The starting design is an 82-residue helical minibinder that rests its third and fourth helices against a largely helical patch of its target, a PARP catalytic domain-containing protein from Bacillota. Every structure and binding outcome here is computed, with no affinity measurement behind it.

Target sequence: MAETFIGFHGTTAENAKEIIKTRYFKYSMDDEEWLGEGVYFFEKDIKQAYYYCVKAKKYTNWTILKSKIVCNVFWDLTLTDHVEEFQKIAKLFKDRYHKRKDGRPRKLMNAVVFNAMYKLKPFDIIRAPFPVPKGYVVQRTNIVPIHIQLCVRNSECICKDSIEEVSYNGH

Starting binder sequence: MTPEEARDIQLGLLPDRELIAAYRRGQSPEIGTKMVFHTLEVMNAAKNLTDEENEAFLIFVDTLLDTTLELHKQEAARAAGQ

Predicted starting complex, target first:
């Protein structure tokens, strides 16, 4: 059964113009990304895409693109069964799959496990919750603010005619 | 056979005989997945691998992963071309 998501992609104005022109998002190929290779979106929450641009990346000239994403096969890490399956597989990867190409050690990263899982059984996206970045508005209420990210590995899931610029800074 | 492959055999890193025979009879994404998990389980039981042995392990697992993905692509292409 297909699932539909609304995603917000925060990037530089230059990259956004290229994406709108080509209708193509460039994949992240670095397996040190949190969820592995793919195109990253914030689900539903445009304000988190804004904070990504201005607080995390500190882009001088940023743009937020909205896209409709339709997928059939996905991992949803808000579901306990999916988290437990991921953990079972991750235990097999322990310290063996942790060396960098330059030989420097790194801890086992979720991305390494998800990239391997994709090769074993391809999926369309990973949906995952994350805590908001440090420095977000004061947390005095015991509410733990989170945001949802989508890592889209099957670019055909991104509806090309739905890609639109929805927020931009003039400088 | 490379020296790394010879070490892998000595360390018991290759899948068991039944799994290897199944893989040779007909590669599939399912058999590829079993080979990857079995190889990882064998390596997790091994201790004190040299850097060379660890690198050979990573290359072998990466090869199995890439092969499994290619088998998925071939199956998808056959289904689309029918």
């Amino acid at each position: 059964m297909a699932e539909t998501f609304i995603g917000f992609h925060g990037t530089t104005a230059e990259n956004a113009k290229e994406i709108i022109k080509t209708r193509y998002f460039k994949y992240s190929m670095d397996d040190e990304e949190w969820l592995g290779e793919g195109v990253y979106f914030f689900e539903k929450d445009i304000k988190q895409a804004y904070y990504y641009c201005v607080k995390a990346k500190k882009y001088t000239n940023w743009t937020i693109l909205k896209s409709k994403i339709v997928c059939n096969v996905f991992w949803d890490l808000t579901l306990t069964d999916h988290v437990e399956e991921f953990q079972k597989i991750a235990k097999l990867f322990k310290d063996r799959y942790h060396k960098r190409k330059d030989g420097r050690p790194r801890k086992l990263m979720n991305a390494v496990v998800f990239n391997a899982m994709y090769k074993l059984k391809p999926f369309d996206i990973i949906r995952a919750p994350f805590p908001v970045p440090k420095g977000y508005v004061v947390q005095r209420t015991n509410i733990v603010p989170i945001h949802i990210q989508l890592c889209v590995r099957n670019s055909e899931c991104i509806c090309k005619d739905s890609i639109e610029e929805v927020s931009y800074n003039g400088h | 056979m490379t020296p790394e492959e010879a070490r892998d055999i000595q360390l018991g890193l290759l899948p068991d005989r039944e799994l290897i025979a199944a893989y040779r009879r007909g590669q599939s994404p399912e058999i590829g997945t079993k080979m990857v998990f079995h190889t990882l389980e064998v390596m997790n039981a091994a201790k004190n691998l040299t850097d060379e042995e660890n690198e050979a392990f990573l290359i072998f697992v990466d090869t199995l992963l890439d092969t499994t993905l290619e088998l998925h692509k071939q199956e998808a292409a056959r289904a689309a071309g029918q």

From helix 3, the binder's Thr33, Val36, Phe37 and Leu40 cover a hydrophobic surface formed by the target's Leu92, Phe93 and Leu120. Helix 4 runs from the target's Arg96 and Tyr97 past Lys119 to Pro122, mixing nonpolar contacts with hydrogen bonds and salt bridges. Each mutant is compared with the baseline, the best design so far, which at first is this one.

The first mutant has methionine in place of Leu40 and glycine in place of Val61. The binder's Leu40 lies against the target's Leu92 and Phe93, while its Val61 grazes the target's Tyr97. The swaps are predicted to make it bind far worse, and no reliable docked structure emerges. Either could be responsible, since methionine reshapes a hydrophobic contact and glycine tends to destabilize helices.

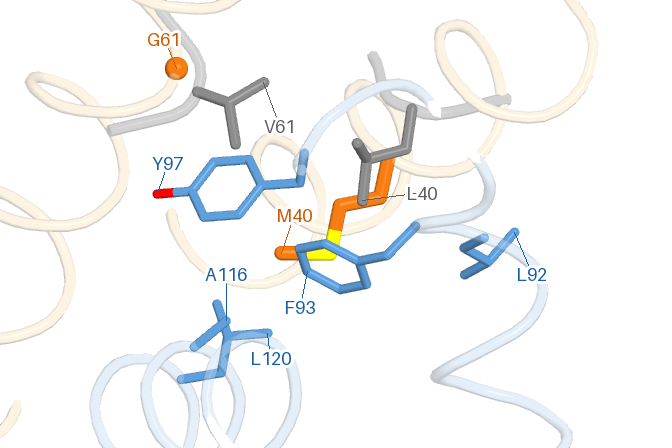
Methionine in place of Leu40 and glycine in place of Val61, laid onto the baseline's pose near target Leu92, Phe93 and Tyr97, with old side chains gray, new ones orange and target residues blue. Dashes in these pictures mark polar contacts in a single prediction; the text follows the consensus of the predictions, so the two can differ.

Next come histidine in place of Asp51 and arginine in place of His72. Asp51 forms a salt bridge with the target's Lys99, and His72 hydrogen-bonds to the backbone of target Leu120 while touching Pro122. Following these swaps, the binder is expected to bind much more weakly, and its placement is uncertain. Histidine lacks the negative charge for the bridge, and arginine may be too long for the backbone bond, but their effects cannot be separated.

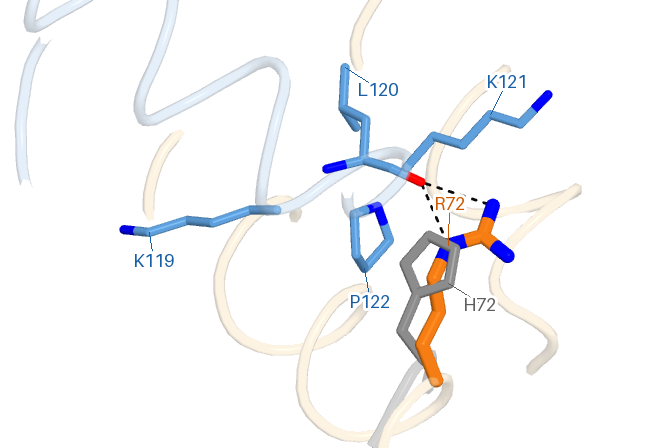
Arginine in place of His72, beside target Lys119, Leu120, Lys121 and Pro122.

Another mutant carries only methionine in place of Leu40, the residue against target Leu92 and Phe93. The computed effect on binding is strongly detrimental, again with no dependable pose. This swap therefore suffices for a large loss without the glycine. Methionine is hydrophobic too, so the site probably depends on leucine's branched shape.

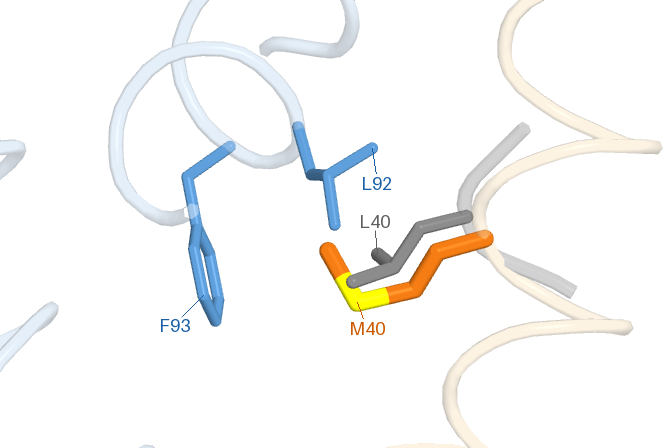
Methionine in place of Leu40, by target Leu92 and Phe93.

Valine in place of Asp66 changes the binder's salt-bridge partner for target Lys119. This mutant's predicted affinity is seemingly far lower than the baseline's, and it finds no convincing position. Valine cannot pair with a positive charge and suits helices poorly, so both the bridge and helix 4 may suffer.

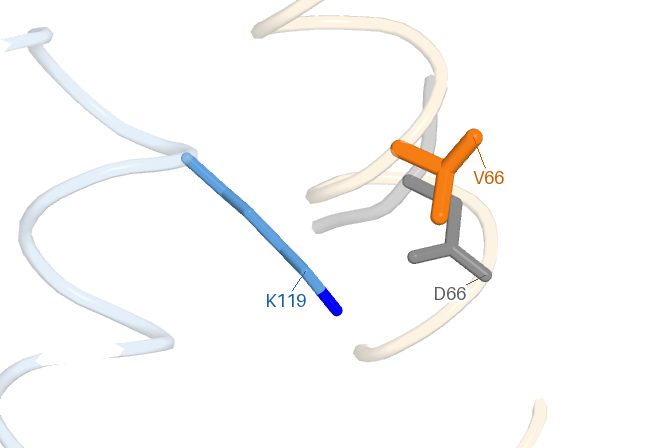
Valine in place of Asp66, near target Lys119.

The next mutant combines aspartate in place of Asn44 with glutamate in place of Leu58. Asn44 hydrogen-bonds to the backbone of target Leu92, and Leu58 leans on target Arg96 and Tyr97. By prediction, it probably binds much less strongly. Asp44 now forms a salt bridge with target Lys94, while Glu58 touches Tyr97 and hydrogen-bonds to its backbone. These gains may not repay the loss of asparagine's hydrogen-bond donor and leucine's nonpolar surface.

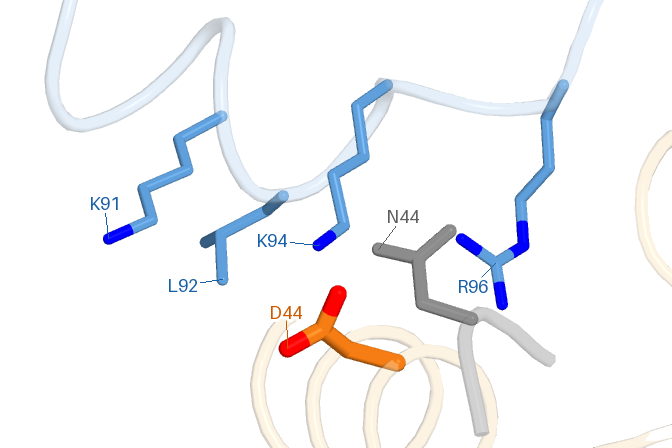
Aspartate in place of Asn44, among target Lys91, Leu92, Lys94 and Arg96.

Asparagine in place of Leu40 puts a polar side chain of similar outline where leucine meets target Leu92 and Phe93. The swap makes the modelled binding far worse and leaves the docking unresolved. An amide would likely give up water here without finding hydrogen-bond partners, so outline alone seems insufficient.

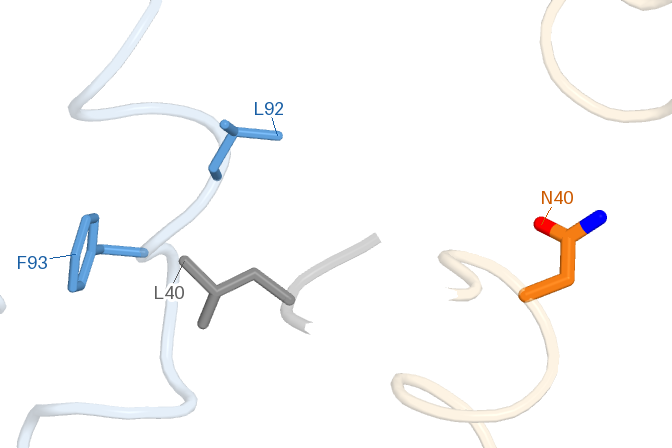
Asparagine in place of Leu40, laid onto the baseline's pose by target Leu92 and Phe93.

Tryptophan in place of Leu65 enlarges a binder residue that nestles among target Ala116, Lys119 and Leu120. After this swap, the binder is predicted to bind much more weakly, with no trustworthy arrangement of the chains. The large, rigid ring probably overfills a space that leucine already occupies.

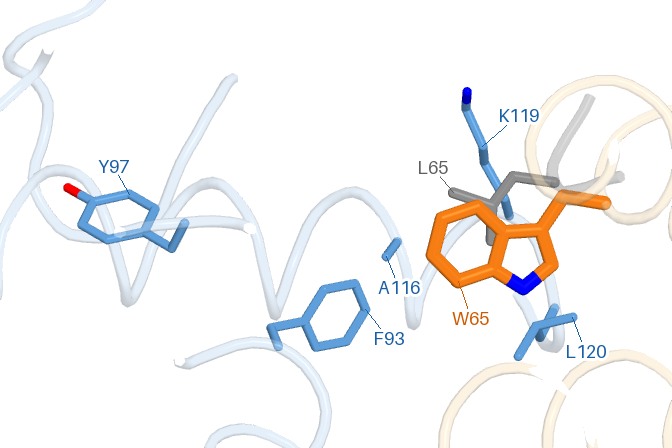
Tryptophan in place of Leu65, with target Phe93, Tyr97, Ala116, Lys119 and Leu120.

Valine in place of Leu40 shortens the side chain facing target Leu92 and Phe93. Its predicted effect is highly unfavorable, and the binder has no well-defined pose. Valine may fall short of those partners. Together with methionine and asparagine, it suggests that reach, shape and nonpolar character all matter here.

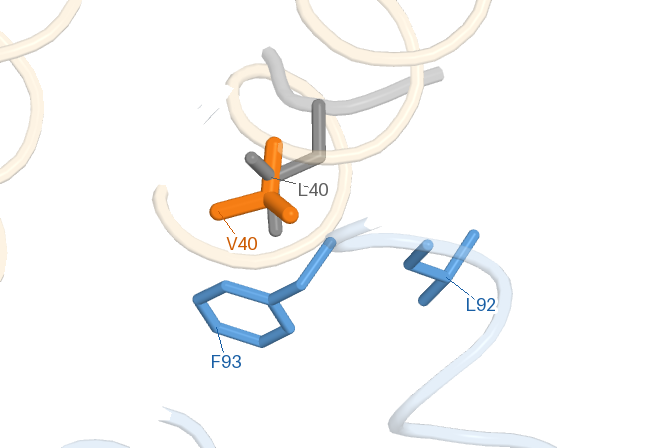
Valine in place of Leu40, laid onto the baseline's pose by target Leu92 and Phe93.

Arginine in place of Gln74 alters a helix 4 residue with no lasting target contact. The mutant's computed affinity appears higher than the baseline's. Arg74 makes no lasting contact either, so the interface does not explain the gain, though an effect on the binder's own helix is possible. This mutant becomes the baseline.

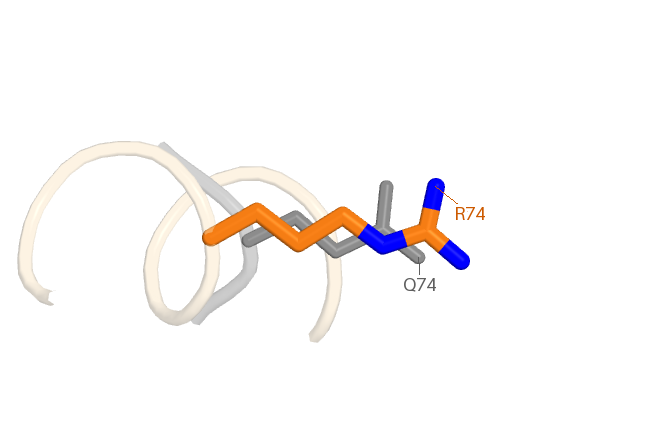
Arginine in place of Gln74, with no target residue close enough to draw.

To that design, the next mutant adds leucine in place of Phe37 and valine in place of Ala46. In this baseline, Phe37 spans target Ile89, Leu92 and Leu120, and the backbone of Ala46, in a loop, hydrogen-bonds to target Arg96. The prediction is that it probably binds less strongly. Leu37 only brushes Leu92, and Val46 keeps no regular contact. Reduced hydrophobic coverage, a shifted loop or both could account for the loss.

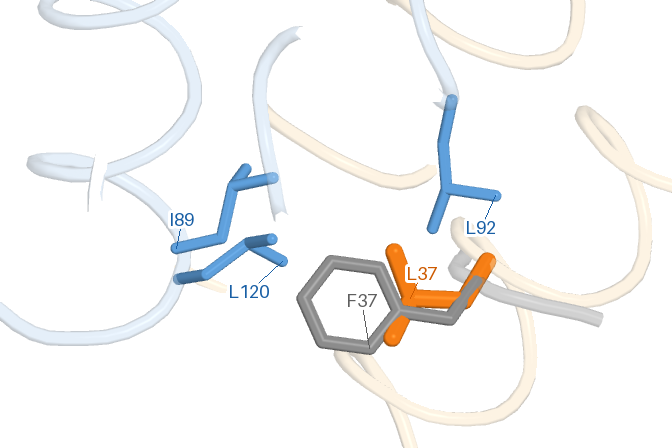
Leucine in place of Phe37, facing target Ile89, Leu92 and Leu120.

Tryptophan in place of Thr68 arrives with aspartate in place of Leu69. The old residues rest against target Leu120 and Lys119, respectively. The pair is predicted to make binding far worse, and no credible complex forms. Tryptophan may crowd Leu120, and aspartate, although opposite in charge to Lys119, cannot reproduce leucine's nonpolar contact. Neither is tested alone.

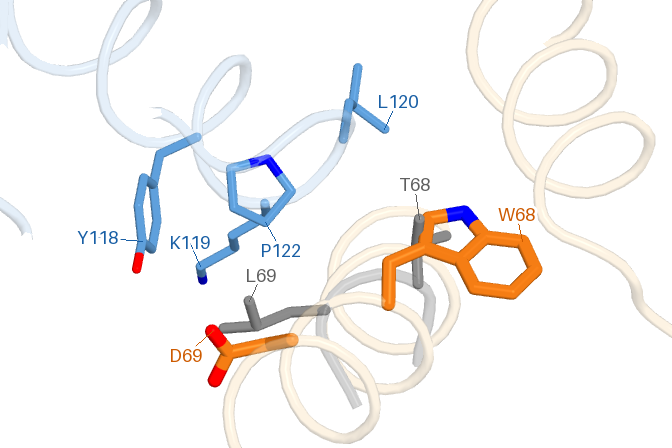
Tryptophan in place of Thr68 and aspartate in place of Leu69, laid onto the baseline's pose by target Tyr118, Lys119, Leu120 and Pro122.

Another mutant has threonine in place of Ser28, in a loop, and alanine in place of Glu70, in helix 4. Neither old residue consistently touches the target. With these swaps, the binder is expected to bind more strongly. The new residues also stay clear, so direct contacts offer no explanation. Alanine's preference for helices might help, but the credit belongs to the pair. Both join Arg74 in the new baseline.

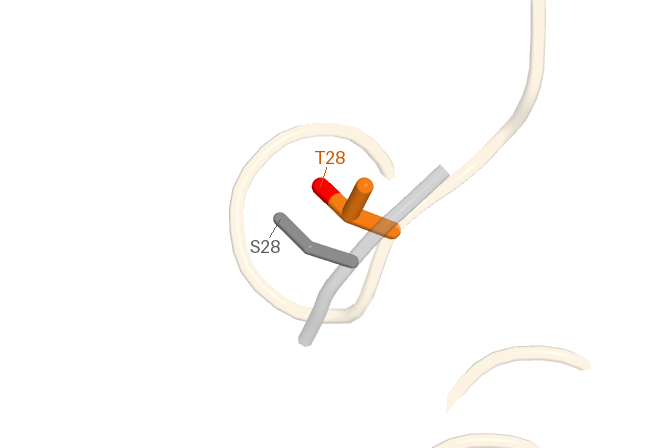
Threonine in place of Ser28, with no target residue within drawing range.

Leucine in place of Phe37 now comes with serine in place of Asn44. Phe37 covers target Ile89, Leu92 and Leu120, while Asn44 hydrogen-bonds to the backbones of target Leu92 and Arg96 and touches Asp95. The modelled effect on binding is detrimental. Leu37 just skims Leu92, and Ser44 skims Leu92 and Arg96, so both may be too short. Elsewhere, binder Asp62 gains a salt bridge with target Arg106, but binder Leu58 loses touch with target Lys101, and binder Leu69 loses its backbone bond to target Lys119.

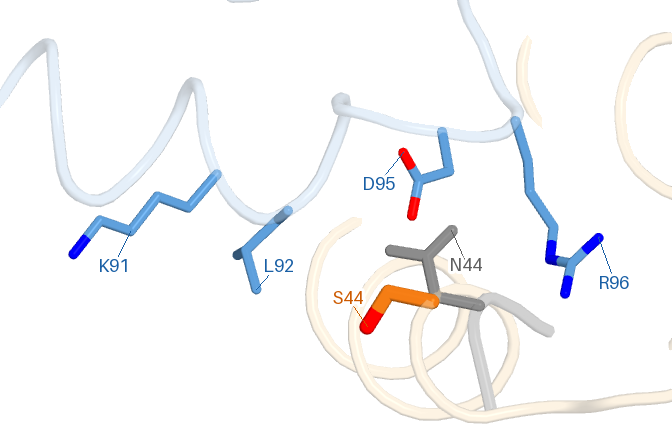
Serine in place of Asn44, near target Lys91, Leu92, Asp95 and Arg96.

Then come arginine in place of Leu40 and glycine in place of Leu58. In this baseline, Leu40 contacts target Leu92, Phe93 and Tyr97, and Leu58 contacts target Tyr97, Arg100 and Lys101. Predicted affinity seems far lower than the baseline's, with no settled binding mode. Arginine brings charge to a hydrophobic site and glycine removes a whole side chain, so either could be costly.

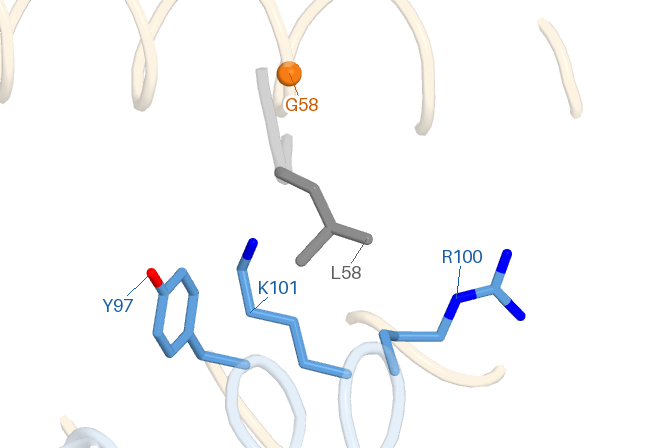
Glycine in place of Leu58, laid onto the baseline's pose by target Tyr97, Arg100 and Lys101.

A further mutant pairs leucine in place of Phe37 with glutamine in place of Asn44. The old ring meets target Ile89, Leu92 and Leu120, and the old amide bonds to the target backbone. In the model, this mutant probably binds less strongly. Leu37 has no persistent contact, and Gln44 hydrogen-bonds to target Arg96 only through its own backbone. Binder His72 gains packing against target Leu120, while binder Leu58 leaves target Lys101. Every mutant with Leu37 loses hydrophobic contact and fares worse, which implicates that swap, although it never appears alone.

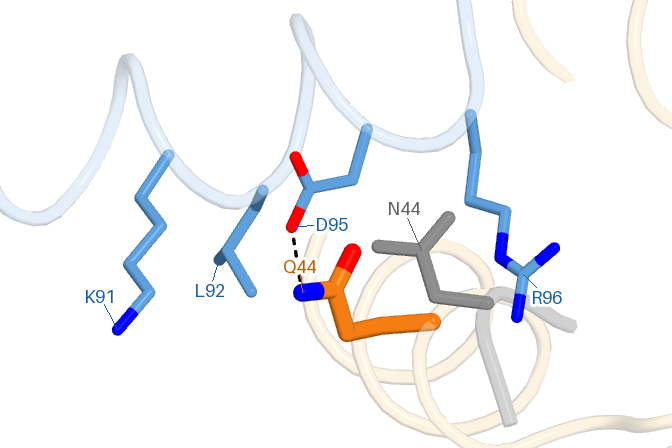
Glutamine in place of Asn44, near target Lys91, Leu92, Asp95 and Arg96.

Methionine in place of Thr33 lengthens a binder side chain that touches target Leu120. This swap is computed to make binding far worse. Met33 still touches Leu120, but contacts change farther along. Binder Asn44 loses its bond to the backbone of target Leu92 and its contact with Asp95, and binder Ala46 loses its bond to target Arg96, while binder Met43, Asn44 and Leu58 make new contacts with that arginine. The extra bulk may push helix 3 out of position.

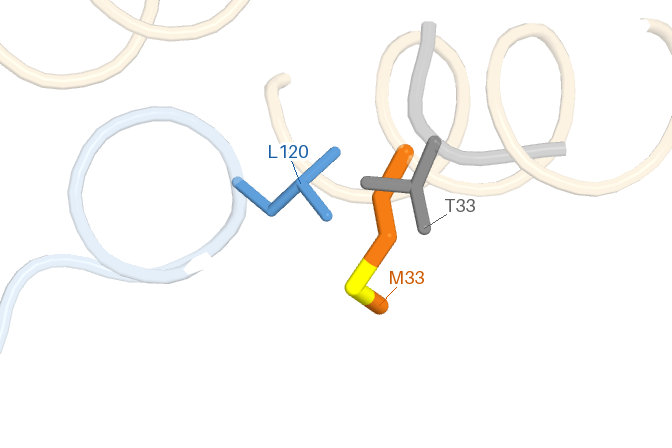
Methionine in place of Thr33, beside target Leu120.

The best design overall carries threonine in place of Ser28, alanine in place of Glu70 and arginine in place of Gln74. It is predicted to bind far better than the starting design, with a confidently modelled interface, although none of the three swaps makes a steady target contact.

Final binder sequence: MTPEEARDIQLGLLPDRELIAAYRRGQTPEIGTKMVFHTLEVMNAAKNLTDEENEAFLIFVDTLLDTTLALHKREAARAAGQ

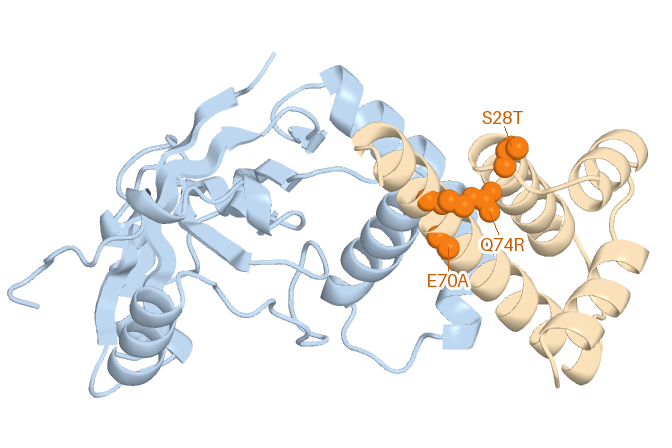
The whole final complex, with the target pale blue, the binder pale orange and the side chains that differ from the start as orange spheres.

Against this target, the predictions favor a closely fitted hydrophobic center. The clearest preferences are for binder Leu40 against target Leu92, Phe93 and Tyr97, binder Leu65 among target Ala116, Lys119 and Leu120, and a small side chain such as Thr33 beside target Leu120. Combined swaps also suggest keeping the broad ring of Phe37, the compact Thr68, and the nonpolar Leu58 and Leu69 on the binder.

Around that center, the predictions favor an acidic residue at binder position 66 for target Lys119 and, less certainly, binder Asn44 and His72 for hydrogen bonds to the target backbone. They disfavor extra bulk next to target Leu120, any tested replacement of binder Leu40, and trading nonpolar contacts for charged ones. The predicted gains come from leaving the contact residues intact and varying positions that do not steadily touch the target.